Q: The target is a TF-B3 domain-containing protein from Corchorus, possibly just one domain of it: MKLFEKVLTQTDIEKRLAVPTASLPQLGFGNGHANHYVDLVVKDSTERVWSFRCSTRLTGNHPKPYLSSGWLEFVQTKGLAINDVLHLYKEEDEASGAQFRIKVQRNISLFGQPIWADL

The starting binder is a nanobody, numbered sequentially along its chain: QVQLVESGGGLVQAGGSLRLSCAASGSIFGIVVRGWYRQAPGKQRELVAAILIGGKTKYADSVKGRFTISRDNAKNTVYLQMNSLKPGDTAVYYCNLLKIVGRKEDHYWGQGTQVTVSS

Here is the predicted structure of the unmutated complex.
């Protein structure tokens, strides 16, 4: 099941991934207090496991969740860029050991045709 | 640096089958697309089949239903199963890898293997 899809921005690539607030319940946050963080275990398209920390800002009037710990390492390792499209899914296989699956896609031209390629 | 070795080409009668192999050696870091192109005399090189990291495949319309691309990640090898071959499939077939890191895109090509389909 897809939790969200997002086109990566400059801030996402350089600092942290802003996460849609609607996704918070499925990520394991509580029901109304300012939460500090949840750690996520995530598999990518190559079956590599990543650990991310999803945090909310404590000083804002509304929660502004974001991925911080682990995110920039993922960006650098995958070579992500602005306009790549990130997809986050809930893991359906209980034996996988991961809670979520992540896919990042880039639009490329393959012999004159545009395609979305997993990174 | 990646080196590609193609095999499996040859002469076959129309209606016959061939299986091409492309083994990659060296670092495959950043390889997002593996594919087969072909070039007949006097024509431009064209995409025949591609397989992406997530397993998604793409085929030229002229080969859909007859050709199947597959991979063995443990051997860093990609295959092209060619069934119901026609004289119009006669070409040099080239293995190709597309590497993407950041904004840099590089193609790596094999030397080519001749496929000749007699009527």
């Amino acid at each position: 099941m897809k939790l969200f899809e997002k086109v990566l921005t400059q801030t996402d690539i350089e600092k942290r991934l802003a996460v849609p607030t609607a996704s918070l319940p499925q990520l394991g946050f509580g029901n109304g207090h300012a939460n500090h963080y949840v750690d996520l275990v995530v598999k990518d398209s190559t079956e590599r496991v990543w650990s991310f920390r999803c945090s909310t800002r404590l000083t804002g009037n509304h929660p502004k969740p974001y991925l911080s710990s682990g995110w920039l390492e993922f960006v650098q390792t995958k070579g992500l860029a602005i306009n790549d499209v990130l997809h986050l899914y809930k893991e359906e296989d209980e034996a996988s050991g991961a809670q979520f699956r992540i896919k990042v896609q880039r639009n490329i031209s393959l012999f004159g045709q545009p395609i979305w390629a997993d990174l | 640096q990646v080196q590609l070795v193609e095999s499996g080409g040859g002469l076959v009668q129309a209606g016959g089958s061939l299986r091409l192999s492309c083994a990659a050696s060296g670092s495959i870091f950043g390889i997002v697309v593996r594919g087969w192109y072909r070039q007949a005399p006097g024509k431009q090189r064209e995409l025949v089949a591609a397989i992406l990291i997530g397993g998604k495949t793409k085929y030229a319309d002229s080969v859909k239903g007859r050709f199947t691309i597959s991979r063995d990640n443990a051997k860093n090898t990609v295959y092209l199963q060619m069934n119901s071959l026609k004289p119009g499939d006669t070409a040099v077939y080239y293995c190709n890898l597309l590497k993407i890191v950041g904004r840099k895109e590089d193609h790596y090509w094999g030397q080519g293997t001749q496929v000749t389909v007699s009527s």

A: The structures here are computed, and every binding outcome is inferred from them rather than measured.

Q: With the starting design as the reference, take I53Y. The binder's I53, in CDR2, rests against target S45, D118 and L119. Comment on whether the change favours or disfavours binding.

A: It is predicted to disfavour binding. Tyrosine keeps D118 and reaches T46, but leaves S45 and L119. The large ring probably fits this spot less well than isoleucine. I53 stays.

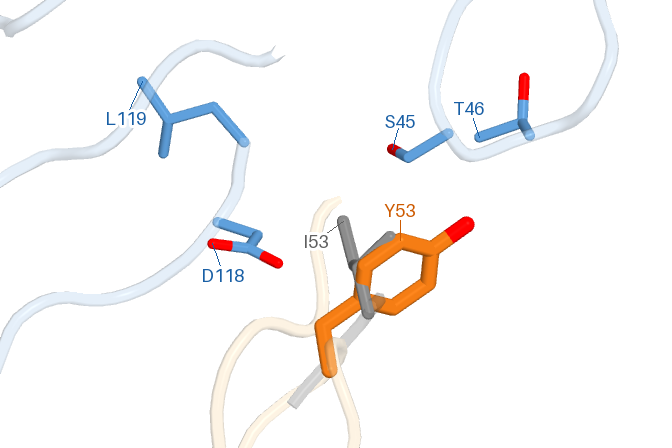
I53Y near target S45, T46, D118 and L119, with the old side chain gray, the new one orange and target residues blue. Here and below, any dashes link polar atoms that lie close in one sampled model; some don't hold up in repeat predictions, and the text doesn't count them.

Q: The binder's F29, in CDR1, only grazes target T77. What happens to binding in the F29G mutant?

A: It likely stays put. Glycine makes no lasting contact with the target, so the ring's light touch seems to contribute little. The reference keeps F29.

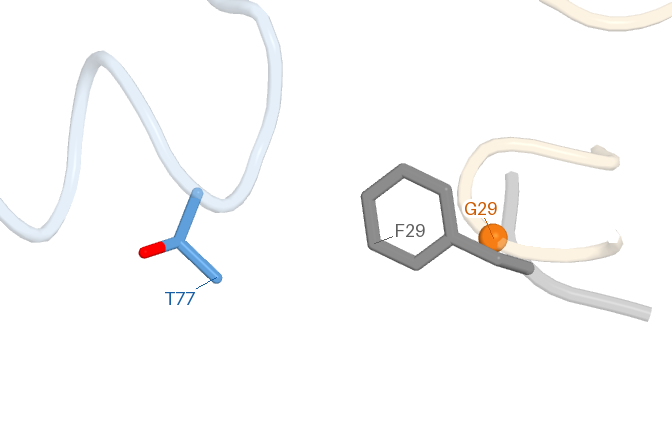
F29G beside target T77.

Q: The binder's H107, in CDR3, has no consistent contact with the target. Evaluate H107L: better binder, worse binder, or equivalent?

A: A worse binder, by prediction. Leucine makes no consistent contact either, so the interface does not explain the drop. Histidine may help shape CDR3, and it is retained.

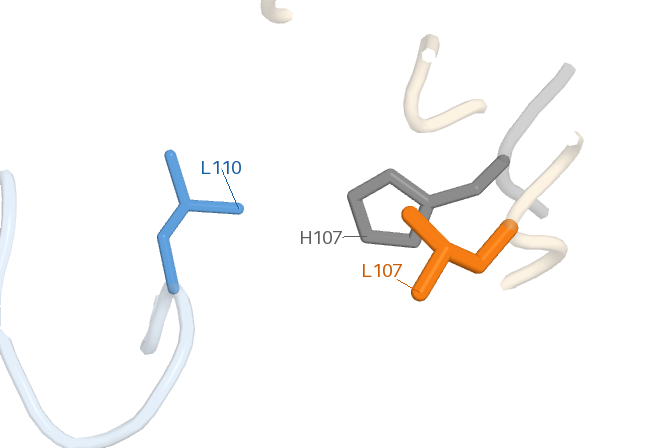
H107L, shown with target L110.

Q: The binder's L98, at the base of CDR3, brushes target I108. Is my colleague right that the L98G mutant binds more poorly than the reference?

A: Yes, it is predicted to bind far more poorly, and the complex can no longer be modelled with confidence. That is a lot to lose for so light a contact. Leucine may support the loop, whereas glycine would leave a gap and loosen the backbone. L98 stays.

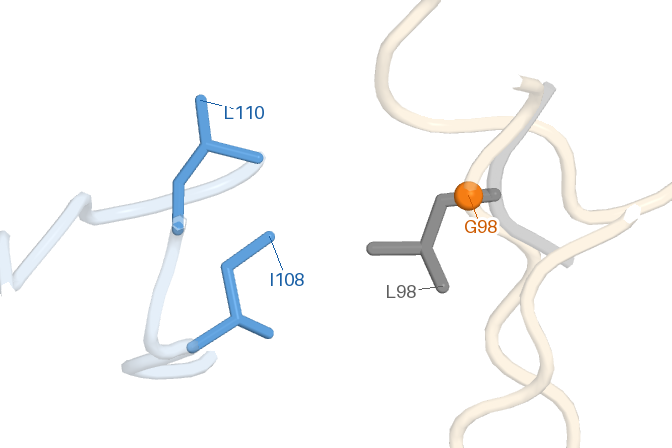
L98G near target I108 and L110.

Q: The binder's K58, in CDR2, just reaches target I115. Does K58M favour binding or disfavour it?

A: The prediction favours it. Methionine settles against target F111 and I115, although binder I100 loses its contact with target R106. A flexible, uncharged chain probably suits this hydrophobic patch better than a charged one. This mutant becomes the reference.

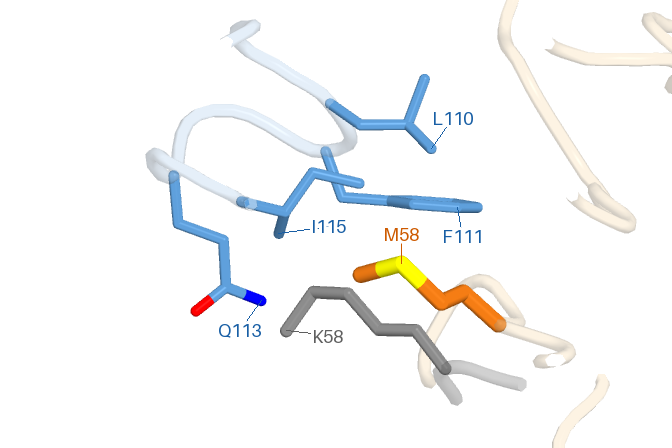
K58M among target L110, F111, Q113 and I115.

Q: In CDR2, the binder's M58 lies against target F111 and I115, and its Y59 grazes F111. Comment on whether M58L+Y59F favours or disfavours binding.

A: It disfavours binding in the model. L58 loses F111 and only skims I115, while F59 has no stable contact. Branched leucine may follow this surface less well than methionine, but the two changes cannot be separated. Neither is kept.

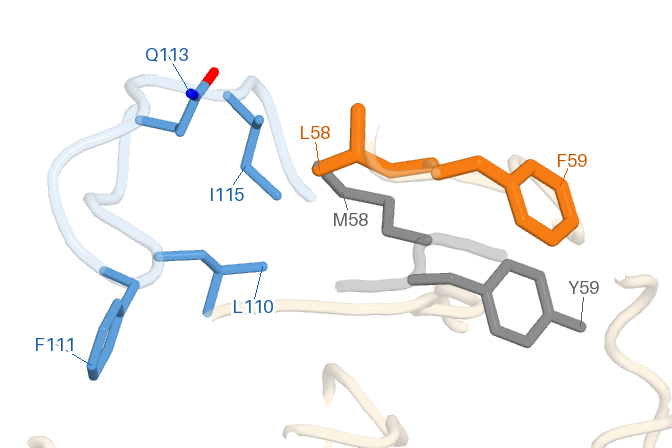
M58L+Y59F near target L110, F111, Q113 and I115.

Q: The binder's V33, in CDR1, lightly touches target I108 and L110. Its G102, in CDR3, hydrogen-bonds through its backbone to target R106 and to the backbone of target G79. What happens to binding with V33D+G102E?

A: It likely falls sharply, and no reliable binding arrangement emerges. Aspartate would bring a charge next to hydrophobic side chains, and glutamate might disturb the backbone pairing. Either or both could be responsible, and the reference is unchanged.

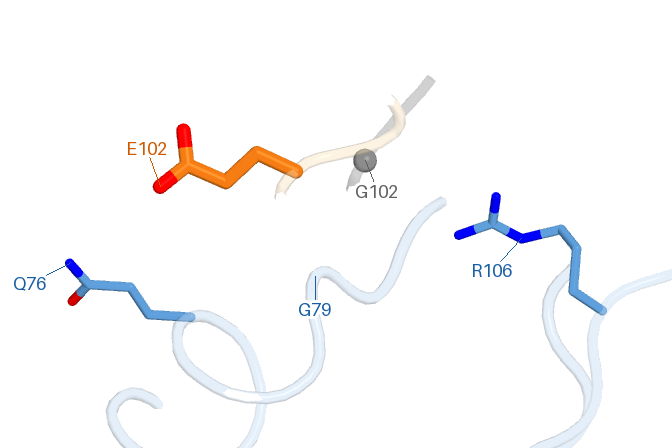
G102E, laid onto the earlier design's pose, with target Q76, G79 and R106.

Q: In CDR1, the binder's F29 has no persistent contact in this reference, while its V32 leans on target L119. Evaluate F29L+V32H: better, worse, or equivalent?

A: A much worse binder is predicted, with no trustworthy placement on the target. Since position 29 tolerated glycine, suspicion falls on the larger, more polar histidine beside L119, though it is not tested alone. Both changes are dropped.

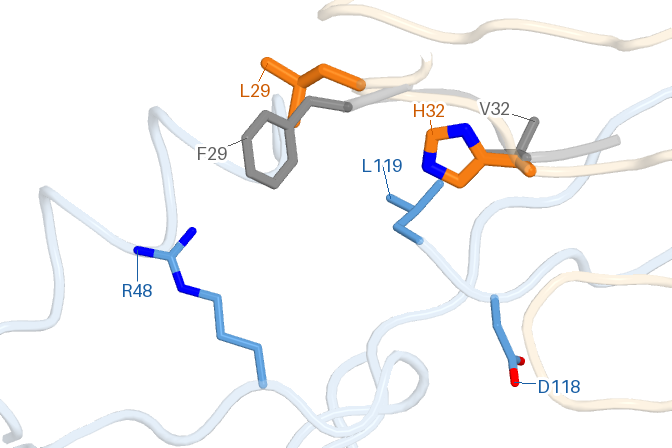
F29L+V32H with target R48, D118 and L119.

Q: The binder's R103, in CDR3, skims target A81 and I82. My colleague expects R103I to bind more poorly than the reference. Is that so?

A: No, predicted binding is comparable. Isoleucine does not hold on to the target, while binder A60, in the framework, gains contact with target F111. The arginine seems to matter little, but it stays.

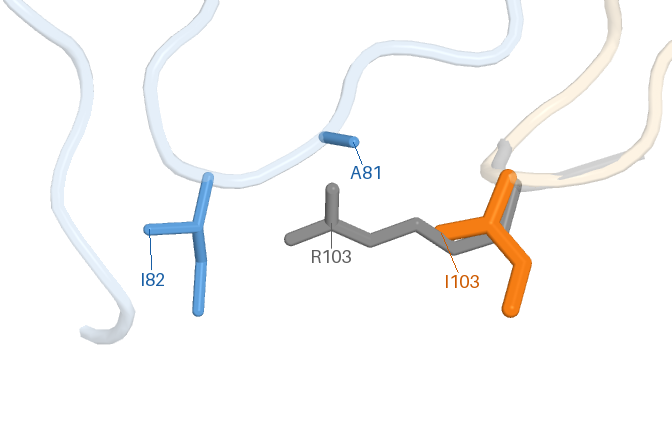
R103I beside target A81 and I82.

Q: In CDR2, the binder's G54 brushes target D118, and its M58 sits on target F111 and I115. Does G54S+M58I favour binding or disfavour it?

A: The prediction disfavours it. S54 still only brushes D118, and I58 keeps I115 but loses F111. Elsewhere, binder Y37 and I100 gain target F111 and I108 respectively, while binder L52 and I53 lose target A117 and L119. A branched residue at 58 again gives up F111, a plausible cause, though serine may share the blame. The reference stands.

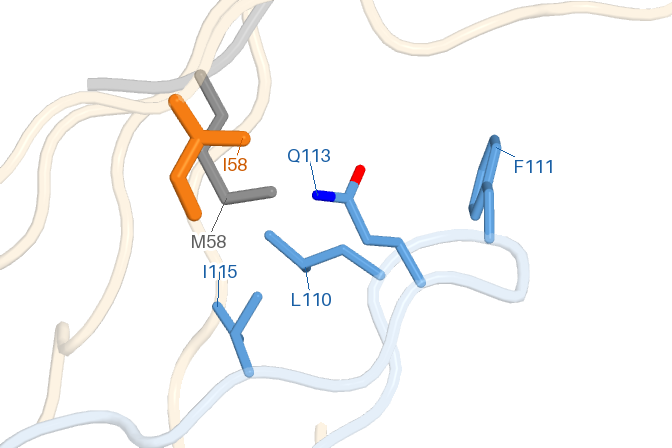
M58I among target L110, F111, Q113 and I115.

Q: Return to the binder's F29, which has no lasting hold on the target. Comment on whether F29Y favours or disfavours binding.

A: It is predicted to do neither. Tyrosine lies against target T77 and hydrogen-bonds to its backbone, yet brings no clear gain. A bond at the rim may merely replace one with water. F29 remains.

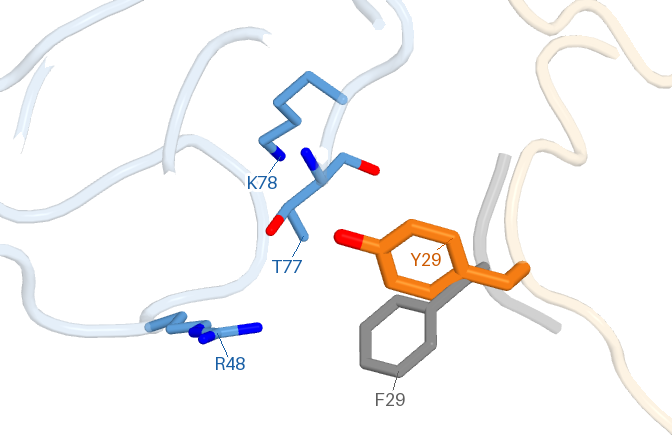
F29Y near target R48, T77 and K78.

Q: The backbone of the binder's G102 bonds to target G79 and R106. What happens to binding in the G102D mutant?

A: It likely goes down a long way. The bond to R106 survives, but the pairing with G79 is gone. Binder I53 also loses target S45 and L119, while binder I100 regains R106. Despite the nearby arginine, a carboxylate may sit badly beside the backbone carbonyls around G79. The change is discarded.

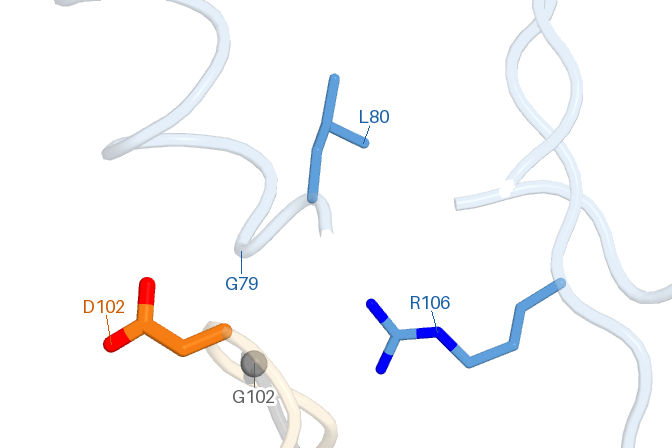
G102D with target G79, L80 and R106.

Q: The binder's F29 still makes no regular contact. Evaluate F29S: better, worse, or equivalent?

A: Equivalent, as modelled. Serine also stays clear of the target. With glycine, tyrosine and serine all tolerated, this position appears undemanding, and the reference keeps F29.

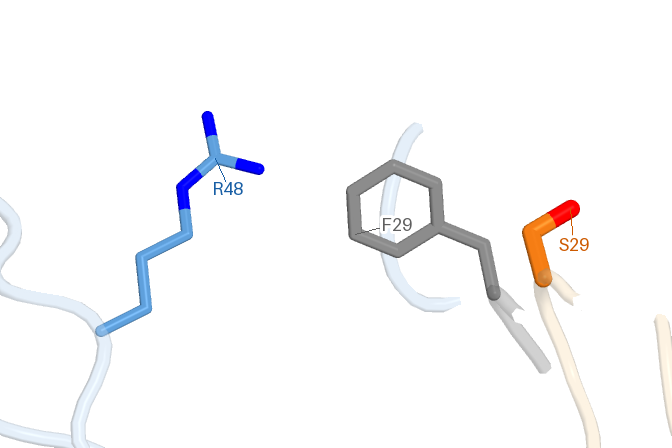
F29S, shown with target R48.

Q: The binder's G54 lightly touches target D118, and its G102 makes the backbone bonds to target G79 and R106. Is it true, as my colleague thinks, that G54D+G102Y binds more poorly than the reference?

A: No, it is predicted to bind more strongly. Y102 preserves the backbone bonds and also presses against G79, so the trouble with aspartate there was probably not size. D54 lies against D118, despite their like charges, and binder A60 gains target F111. The tyrosine's packing is an appealing explanation, but neither change is isolated. Both enter the reference.

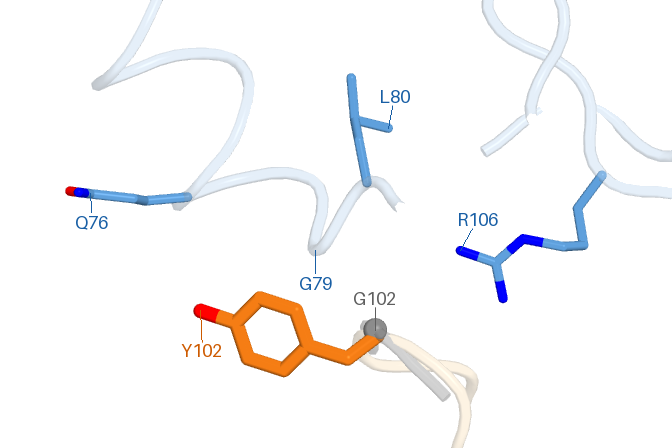
G102Y with target Q76, G79, L80 and R106.

Q: The binder's V101, in CDR3, makes only glancing contact with target G79. Does V101Y favour binding or disfavour it?

A: It favours it, according to the prediction. Tyrosine spreads over target Q76, K78 and G79 and hydrogen-bonds to the backbone of Q76. It seems to cover the end of a target helix that valine is too short to reach. This mutant is the new reference.

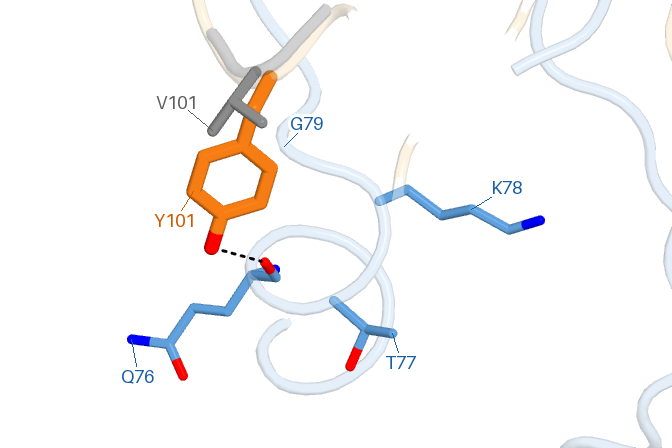
V101Y beside target Q76, T77, K78 and G79.

Q: The binder's Y101 now covers target Q76, K78 and G79, with that bond to Q76. Comment on whether Y101E favours or disfavours binding.

A: It is expected to disfavour binding. Glutamate retains only a faint touch on G79 and forms no salt bridge with K78. The site appears to reward a broad ring more than an opposite charge. Y101 stays.

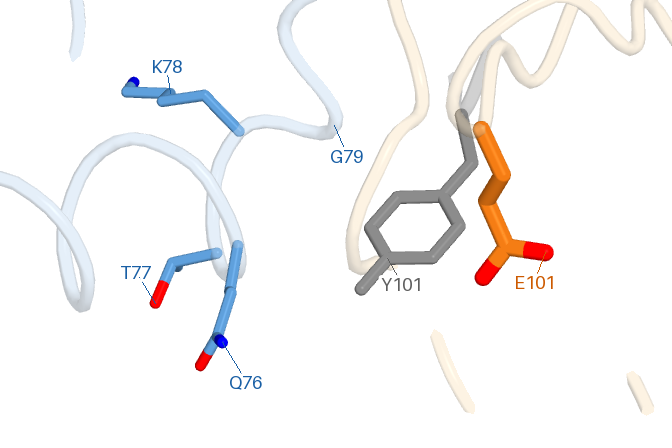
Y101E beside target Q76, T77, K78 and G79.

Q: The binder's Y59, in CDR2, grazes target F111. What happens to binding with Y59E?

A: It likely stays put. Glutamate grazes F111 too, suggesting that this side chain matters little. That hints that M58L was the costlier half of M58L+Y59F. The reference keeps Y59.

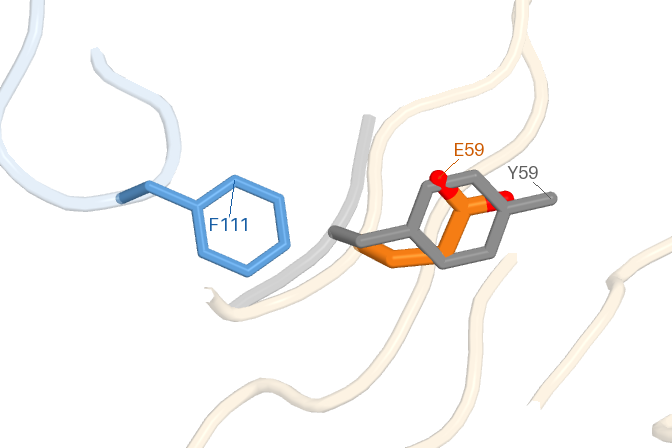
Y59E beside target F111.

Q: The binder's I53 rests on target D118 and L119. Its Y102 lies against target G79 and makes backbone bonds to G79 and R106. Evaluate I53R+Y102G: better, worse, or equivalent?

A: Equivalent in the predictions. R53 keeps D118 and hydrogen-bonds to the backbone of L119, but comes near the like charge of target K78. G102 keeps the backbone bonds without the ring's packing. The changes may offset each other or each matter little, so the tyrosine's contribution remains uncertain. Neither is adopted.

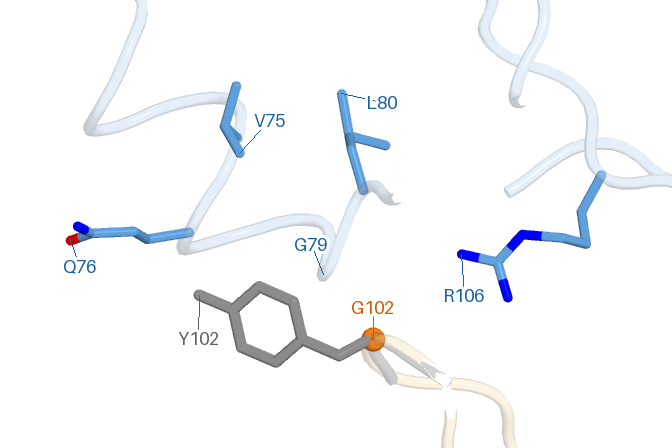
Y102G with target V75, Q76, G79, L80 and R106.

Q: The binder's Y101 bonds to target Q76 and covers it along with K78 and G79, while its Y102 rests on G79 and bonds to G79 and R106. Is my colleague right that Y101S+Y102L binds more poorly than the reference?

A: Yes, the prediction agrees. Neither replacement keeps the packing of the rings. L102 still pairs with the G79 backbone, the bond to R106 shifts to the backbone of S101, and binder I53 gains target T46. Losing Y101 probably contributes, as Y101E suggests, but leucine's share is unknown. The reference holds.

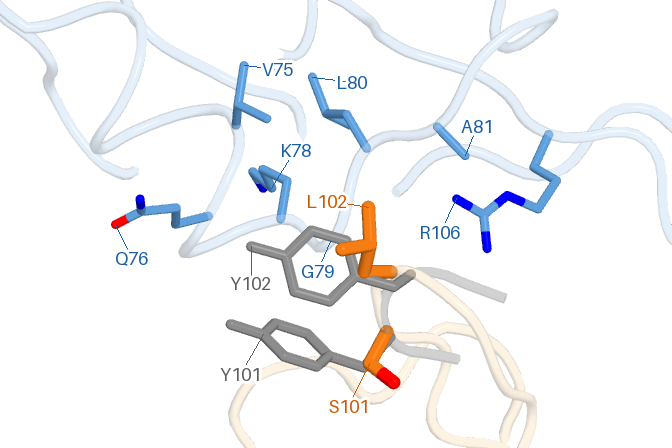
Y101S+Y102L with target V75, Q76, K78, G79, L80, A81 and R106.

Q: Which design comes out best overall?

A: The one carrying G54D+K58M+V101Y+G102Y. It is predicted to bind far better than the starting design, and its interface is modelled with confidence.

Its sequence is: QVQLVESGGGLVQAGGSLRLSCAASGSIFGIVVRGWYRQAPGKQRELVAAILIDGKTMYADSVKGRFTISRDNAKNTVYLQMNSLKPGDTAVYYCNLLKIYYRKEDHYWGQGTQVTVSS

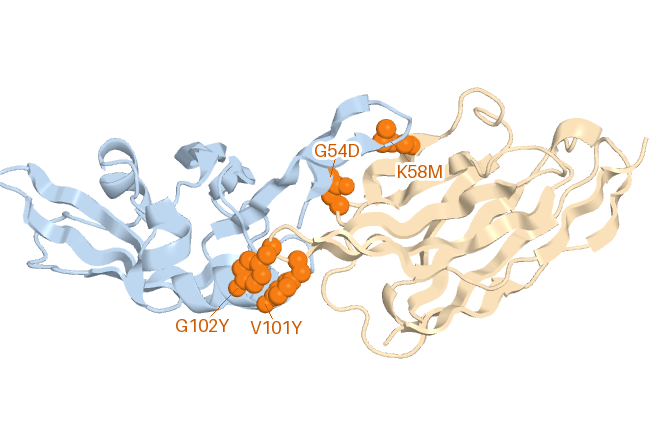
The whole final complex, with the target pale blue, the binder pale orange and side chains that differ from the start as orange spheres.

Q: What does this target want from a binder?

A: The predictions favour hydrophobic cover for target L110, F111 and I115, supplied by binder V33, L47, L52, M58 and A60. At binder position 58, methionine does better than lysine, and the mutants with branched leucine or isoleucine fall short of it.

At the target's C-terminal D118 and L119, they favour keeping binder V32 and I53, and avoiding tyrosine at 53. Binder D54 is part of the best design, but it faces a like charge and has no demonstrated benefit of its own.

Around target Q76, K78, G79 and R106, they favour binder I100 against R106, a tyrosine at 101 to cover the helix end, and a residue at 102 that preserves the backbone hydrogen bonds, as glycine and tyrosine do. Acidic residues at 101 and 102 are best avoided, even with positive target residues nearby. Aspartate at 33 and histidine at 32 are also suspect, though each appears only in a double mutant.

Finally, the predictions favour leaving binder L98 and H107 alone despite their scant contact, while binder positions 29, 59 and 103 tolerate the single changes tried.